# Editing a nanobody against TcrA

The starting design was a 113-residue nanobody, modelled with its CDR2 lying along a strand of the transcriptional regulatory protein TcrA from Gordonia sp. MP11Mi. The target sequence may represent only one domain.

Target: MKVLVIDDDPAIAETVRRTMVSQGWTAAVAADGITGLDAASGDDFDVIVLDIMMPGRSGYEVVRDLRRSGVWTPVLMLASAQSASSLGSSSRG

Starting nanobody: DVQLVESGGGLVQPGGSLRLSCAASESITDSSPMAWYRQGPGEQRELVAVILSGDLLLYADSVKGRFTISRDNAKNMVYLLMSNLRPEDTAVYYCNRLGGEPWGQGTQVTVSS

This is the structural model for those sequences.
């Protein structure tokens, strides 16, 4: 299995990459949707892991761009890593 | 050998809900990525949901917002809560470690009126 990880957070991307490799997968990382789209179009991936929580564009918008570009590789969307409440302006909303 | 037993499947109407369960024979920890897969008639087995850590959840695009993966490490259980089910969700569902072998028997989910 070969996975492309699209996430602008290098710590999260590395965590996902290492976890996938530890399970016997080959993994590549792209730091944004544009680079990810280019990689997905140029190589055969079995699955794309895509972060919803990216600056500027939601993961859903990136999926739409991928499909419009003719990339039909299955996408696994990374749900929020923020499961605990934090002291700040938005904890849920 | 870790044994995984899936259960909770059945026949359900479109729009309905089911909760699938996966019982593991050995302890599950946050370092043990777990996944639900499915295989529809004549199709390849595909990833549906993955739980990497308590915080990091992955979902197939086709099920995002409708399915929820979770686990209870104290009970050695992994769950898939499926809501707003559609005929396209009809498949045999399998639980496994991410990238793991062997496969259990799976549990059949049939969404039909």
């Amino acid at each position: 299995m070969k996975v492309l990880v699209i996430d602008d957070d290098p710590a999260i991307a590395e965590t996902v990459r290492r976890t996938m490799v530890s399970q016997g997968w080959t993994a590549a990382v792209a730091a944004d949707g544009i680079t990810g789209l280019d990689a997905a179009s140029g190589d055969d991936f079995d699955v794309i892991v895509l972060d919803i929580m990216m600056p500027g564009r939601s993961g859903y918008e990136v999926v739409r761009d991928l499909r419009r570009s003719g990339v039909w590789t299955p996408v696994l969307m990374l749900a929020s890593a923020q499961s605990a409440s934090s002291l700040g302006s938005s904890s849920r909303g | 050998d870790v044994q995984l037993v899936e259960s909770g499947g059945g026949l359900v109407q479109p729009g309905g809900s089911l909760r699938l369960s996966c019982a593991a024979s050995e302890s599950i920890t946050d370092s043990s990525p777990m996944a639900w897969y499915r295989q529809g008639p004549g199709e390849q087995r595909e990833l549906v949901a993955v739980i990497l850590s308590g915080d990091l959840l992955l979902y197939a695009d086709s099920v995002k917002g409708r399915f929820t993966i979770s686990r209870d490490n104290a009970k050695n259980m992994v769950y898939l809560l499926m809501s707003n089910l559609r005929p396209e969700d009809t498949a045999v569902y399998y639980c496994n470690r991410l990238g793991g072998e062997p496969w259990g028997q799976g549990t059949q989910v049939t969404v039909s009126s």

Residues are numbered sequentially along each chain, without an antibody numbering scheme. All structures and outcomes here were computed, with each edit's effect judged from a predicted interface and nothing measured.

Binder L57, Y59 and D61 formed backbone hydrogen bonds with target A79, M77 and V75, respectively. Around this pairing, binder L47, L56 and L58 covered a hydrophobic patch made of target V49, L76 and L78, while binder K64 lay against target I52, Y60 and M77. Along a neighboring target helix, binder L52 met V16 and T19, and binder P33 met T19 and Q23. In CDR3, L98 rested on target M20 and W25.

## L58->F/G99->Q

Predicted affinity was lower for L58->F/G99->Q than for the start. Binder L58 had nestled against target V49, L76 and L78, whereas G99 in CDR3 only grazed target W25. The variant had no reliable pose. An aromatic ring may fit the leucine's site poorly, but either edit could have been responsible.

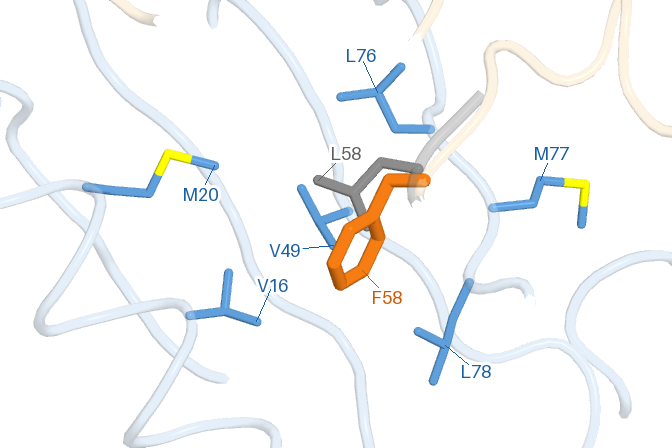
L58->F near target V49, L76 and L78, with the old side chain gray, the new one orange and target residues blue. These views use one predicted model apiece and draw its polar contacts as dashes; the description keeps to bonds found in a majority of the models.

## Y59->F

With Y59->F, predicted binding was unchanged. Phenylalanine kept the backbone hydrogen bond to target M77 but lost tyrosine's contact with target A79. The hydroxyl seemed dispensable, and the starting design stayed in place.

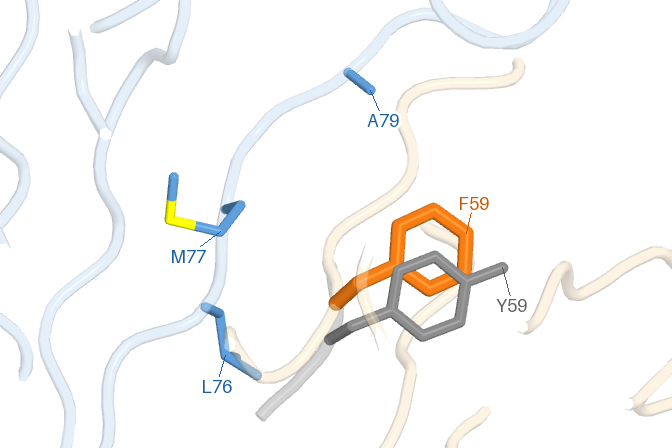
Y59->F beside target L76, M77 and A79.

## R97->Q

R97->Q made no real difference to predicted affinity and was not kept. Neither side chain at this CDR3 position touched the target consistently, which probably explains why removing the charge mattered so little.

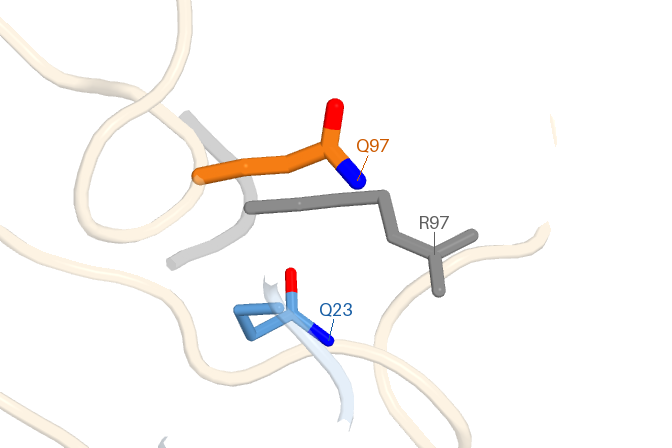
R97->Q shown with target Q23.

## P33->A

P33->A also left predicted binding about the same. In CDR1, proline had leaned on T19 and Q23 of the target helix, while the smaller alanine only brushed Q23. The ring was apparently not essential, but proline stayed.

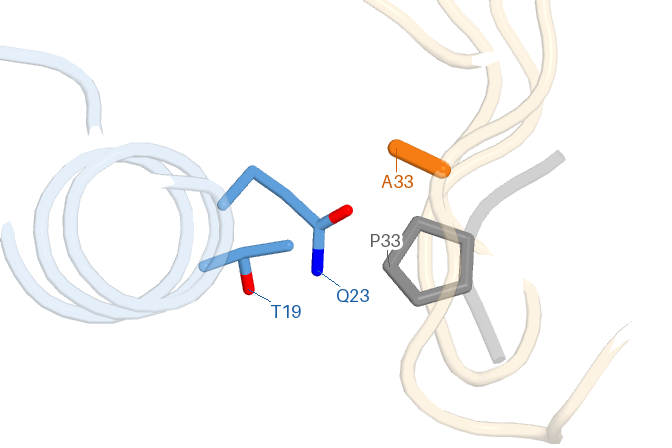
P33->A facing target T19 and Q23.

## L58->Y/Y59->N

The L58->Y/Y59->N variant was predicted to bind much more weakly, and it could not be placed with confidence. It put a bulky, hydroxyl-bearing ring where leucine had met target V49, L76 and L78, and a small polar group where tyrosine had met target A79. Either might have unsettled the strand pairing.

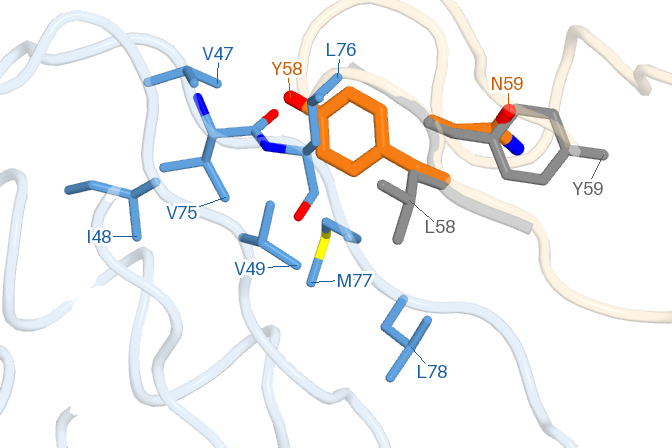
L58->Y/Y59->N laid onto the earlier design's pose, near target V49, L76, M77 and L78.

## L52->F

L52->F was strongly disfavored by the calculation. This CDR2 leucine had sat against V16 and T19 on the target helix, and with phenylalanine no dependable pose emerged. Both side chains are hydrophobic, so the larger, flatter shape of the ring was the likely problem.

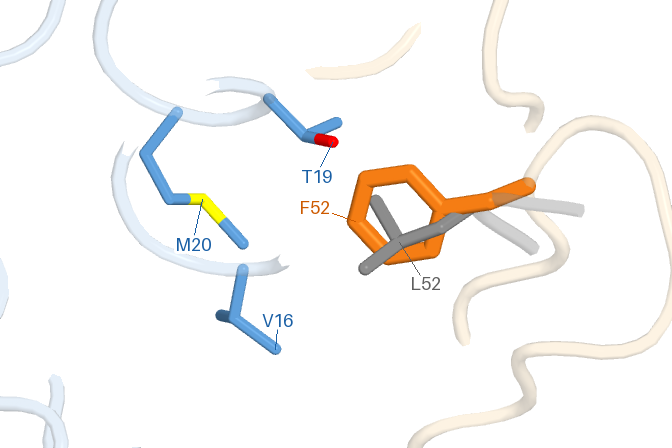
L52->F next to target V16, T19 and M20.

## L58->K/L98->V

Predicted binding was sharply reduced by L58->K/L98->V, and the pose became uncertain. Lysine brought a charge to the position facing target V49, L76 and L78, where burying it would be costly. Valine shortened the side chain that had reached target M20 and W25. Their effects could not be separated.

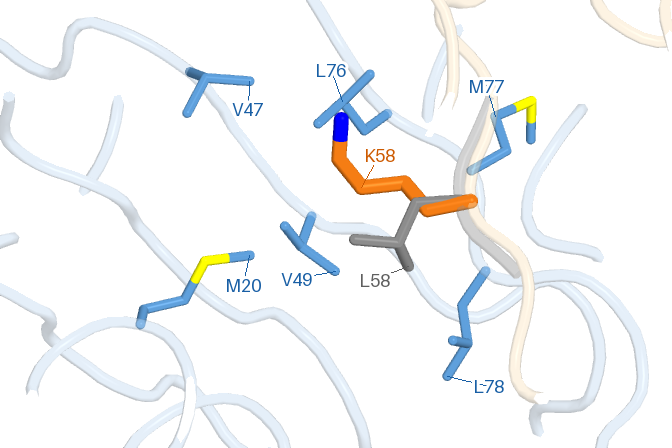
L58->K laid onto the earlier design's pose, near target V49, L76 and L78.

## L57->P/L98->F

For L57->P/L98->F, predicted affinity was far lower. Binder L57 had made a backbone hydrogen bond with target A79, and proline, which lacks an amide hydrogen, generally suits paired strands badly. Phenylalanine also added bulk at the position facing target M20 and W25. With no trustworthy pose, both remained possible causes.

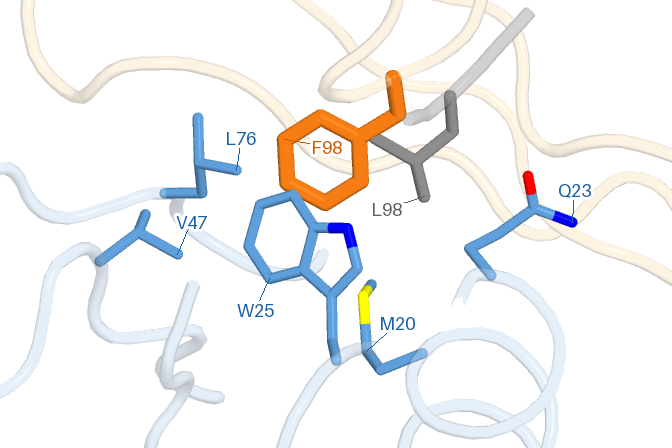
L98->F near target M20, Q23 and W25.

## L58->V

On its own, L58->V was predicted to diminish binding greatly, again without a settled pose. Valine is hydrophobic but shorter, and it branches closer to the backbone. The patch of target V49, L76 and L78 therefore seemed to need leucine's particular reach and shape.

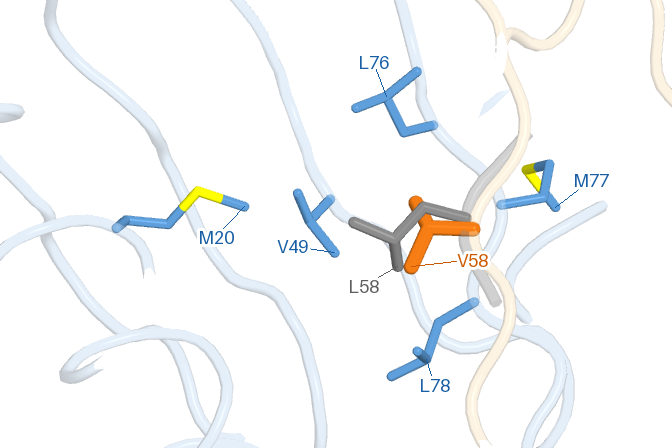
L58->V opposite target V49, L76 and L78.

## P33->V

Predicted binding was improved by P33->V, making this variant the best design so far. Valine rested on target Q23, where proline had touched both T19 and Q23. The contacts did not explain the gain, though replacing proline may have let CDR1 settle differently.

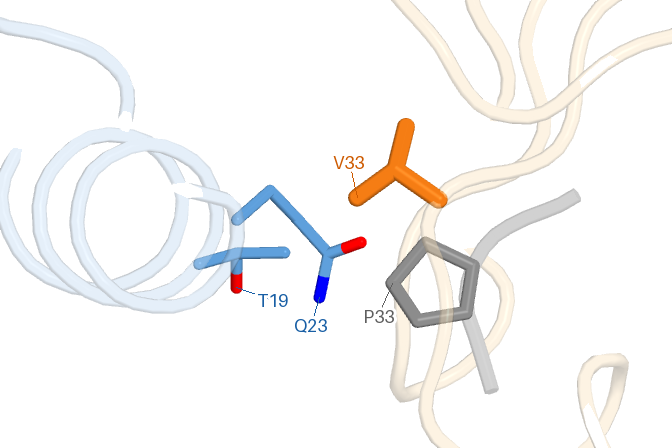
P33->V alongside target T19 and Q23.

## D55->T

Adding D55->T left predicted affinity essentially level. Aspartate in CDR2 had only skimmed target A81, while threonine lay against it and formed a backbone hydrogen bond. The closer contact brought no clear benefit, and the edit was dropped.

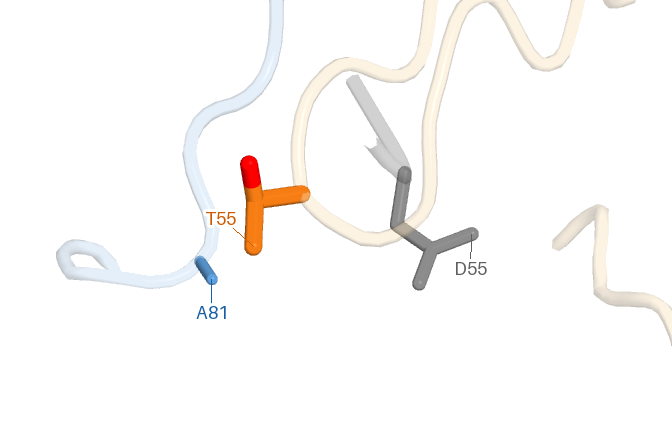
D55->T beside target A81.

## L56->F/L58->R

The calculation heavily disfavored L56->F/L58->R and found no convincing pose. Binder L56 had contacted target T15 and L78, next to the patch covered by binder L58. A charged arginine would be expected to suit that patch poorly, although the larger ring at 56 may also have contributed.

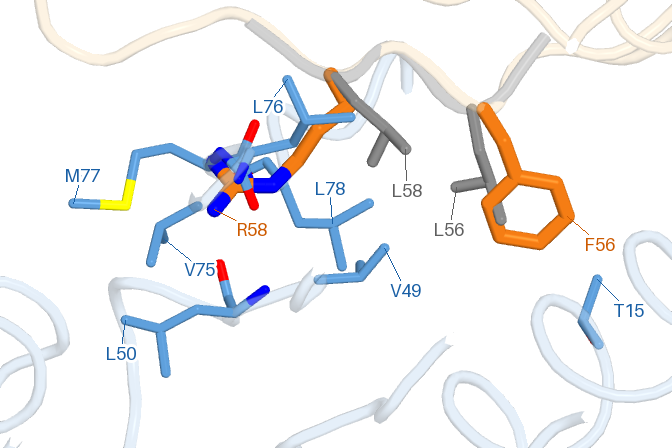
L56->F/L58->R laid onto the earlier design's pose, near target T15, V49, L76 and L78.

## Y59->I/G99->R

The Y59->I/G99->R variant was predicted to bind more tightly and became the best design so far. Isoleucine kept the backbone bond to target M77 but gave up the contact with A79. Arginine lay against target Q23, where glycine had merely grazed W25.

Elsewhere, binder L47 picked up target W25, binder L57 reached target S80, and binder D61 regained its backbone bond to target V75. Arginine's long chain may have helped seat the nanobody, but neither edit was tested alone.

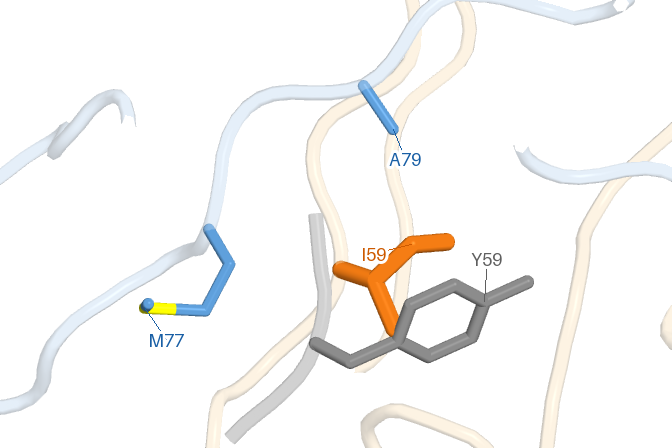
Y59->I next to target M77 and A79.

## V33->F

V33->F lowered predicted affinity and was not carried forward. In the best design so far, valine touched both T19 and Q23 on the target, whereas phenylalanine touched only T19. The ring may have been unable to lie across both residues in this setting.

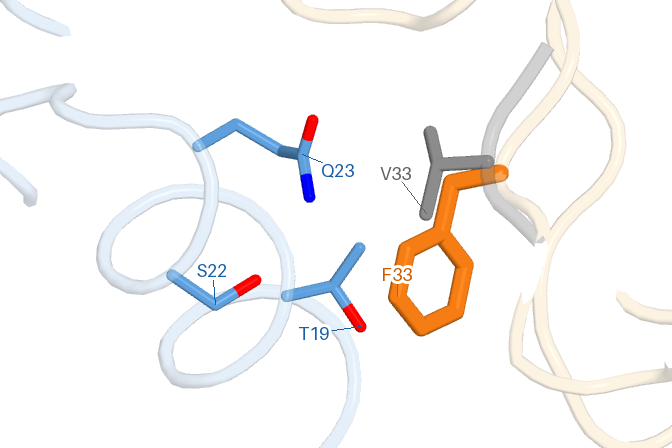
V33->F near target T19, S22 and Q23.

## V33->F/L57->A/L98->I

Combining V33->F/L57->A/L98->I greatly reduced predicted binding. F33 again missed target Q23. A57 kept the backbone bond to target A79 but lost leucine's contacts with target S80 and A81. I98 added target W25 to its contacts with M20 and Q23, while binder L47 lost W25. The drop was larger than for V33->F alone, suggesting a further cost from one or both other edits.

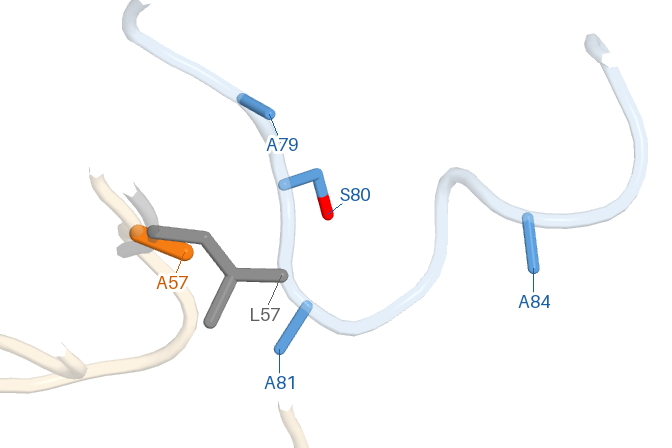
L57->A beside target A79, S80 and A81.

## V33->A/D55->Y

Much weaker binding was predicted for V33->A/D55->Y, whose placement was unreliable. Alanine offered less surface toward target T19 and Q23. Tyrosine replaced an aspartate that, in the best design so far, lay against target A81 and shared a backbone bond with it. Since alanine had been tolerated earlier, crowding by tyrosine was plausible but unproven.

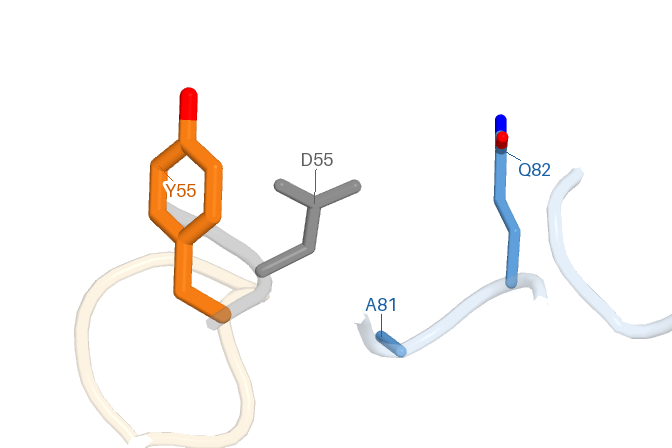
D55->Y laid onto the earlier design's pose, near target A81 and Q82.

## L58->V/R99->S

L58->V/R99->S was predicted to diminish binding severely. This time the pose held, showing V58 on target V49 and L76 but out of reach of L78. Serine hardly reached target Q23, and contacts from binder L47 to target W25 and binder L57 to target S80 disappeared. The missing L78 contact offered a likely reason for valine's earlier result, although serine may have added to the loss here.

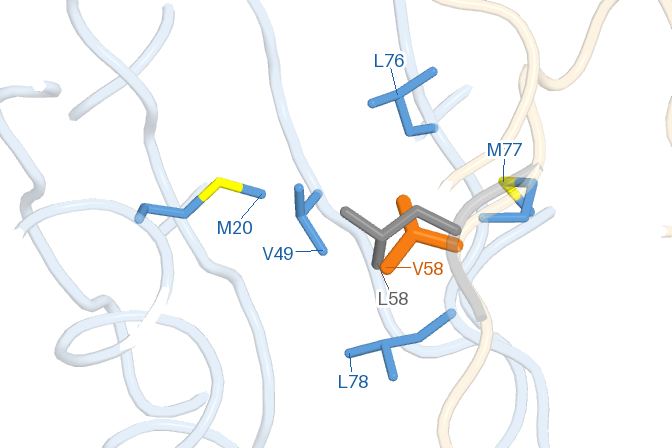
L58->V facing target V49, L76 and L78.

## V33->Q/I59->W/R99->T

Predicted affinity fell with V33->Q/I59->W/R99->T. Binder Q33 and T99 both formed hydrogen bonds to target Q23, and T99 also touched target W25. W59 kept its backbone bond and spread over target I52, M77 and A79. However, binder K64 lost target M77, and binder L57 lost target S80. Tryptophan may have displaced the lysine, but the contacts did not single out a cause.

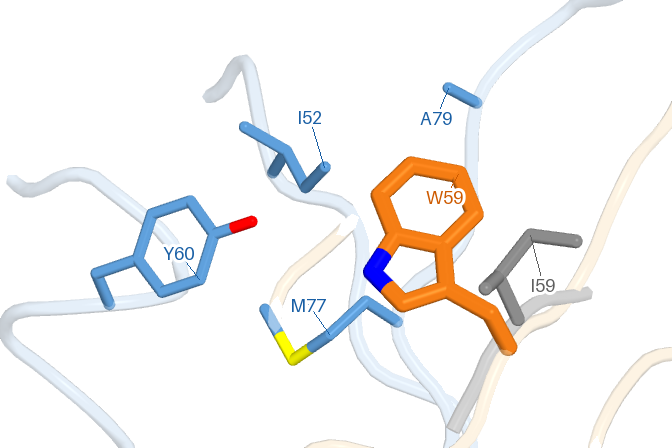
I59->W among target I52, Y60, M77 and A79.

## V33->F/S53->P/I59->Y

V33->F/S53->P/I59->Y was favored by the calculation and was kept. Phenylalanine now covered both target T19 and Q23. In CDR2, serine had scarcely touched target T19, whereas P53 rested on target T15, as did binder L56. The restored Y59 kept the backbone bond to target M77 and recovered A79.

In exchange, binder D55 lost its backbone bond to target A81, and binder L57 and D61 lost packing against target S80 and V75, respectively. Proline may have shaped CDR2 to suit the helix, but no edit could be credited alone. Since V33->F had been disfavored by itself, its value appeared to depend on its neighbors.

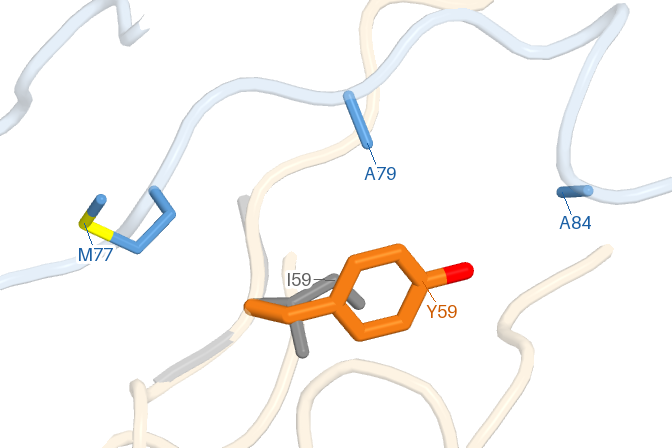
I59->Y near target M77, A79 and A84.

## The final design

That variant was the best overall, with a confidently modelled interface and far higher predicted affinity than the start. Its net edits were P33->F/S53->P/G99->R, although R99 was not among its main contacts.

Final nanobody: DVQLVESGGGLVQPGGSLRLSCAASESITDSSFMAWYRQGPGEQRELVAVILPGDLLLYADSVKGRFTISRDNAKNMVYLLMSNLRPEDTAVYYCNRLRGEPWGQGTQVTVSS

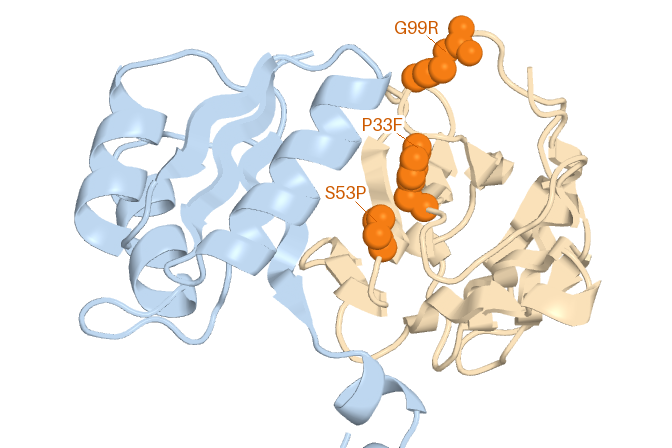
The final complex, with the target pale blue, the binder pale orange and side chains that differ from the start as orange spheres.

## What this target wants from a binder

The predictions favor a CDR2 that pairs with the target strand, using backbone bonds from binder 57 to target A79 and binder 59 to target M77. Position 59 accepted tyrosine, phenylalanine or isoleucine, consistent with the backbone doing much of the work. The clearest side-chain preferences were leucine at 58, against target V49, L76 and L78, and leucine at 52, against target V16 and T19.

Along the target helix, the calculations favor nonpolar cover: binder P53 and L56 at T15, valine or a suitably supported phenylalanine at 33 over T19 and Q23, and binder L98 at M20. In the framework, L47 on target L76 and K64 at target Y60 and M77 completed the modelled interface. Arginine at 99 was favored only as part of a combination.

The predictions argue against valine at 58 and phenylalanine at 52. Aromatic or charged residues at 58, proline at 57, large rings at 55 or 56, and replacements for L98 also look risky, though these appeared only alongside other edits. Extra hydrogen bonds did not reliably raise predicted affinity, so the fit of the central leucines is the first thing to preserve.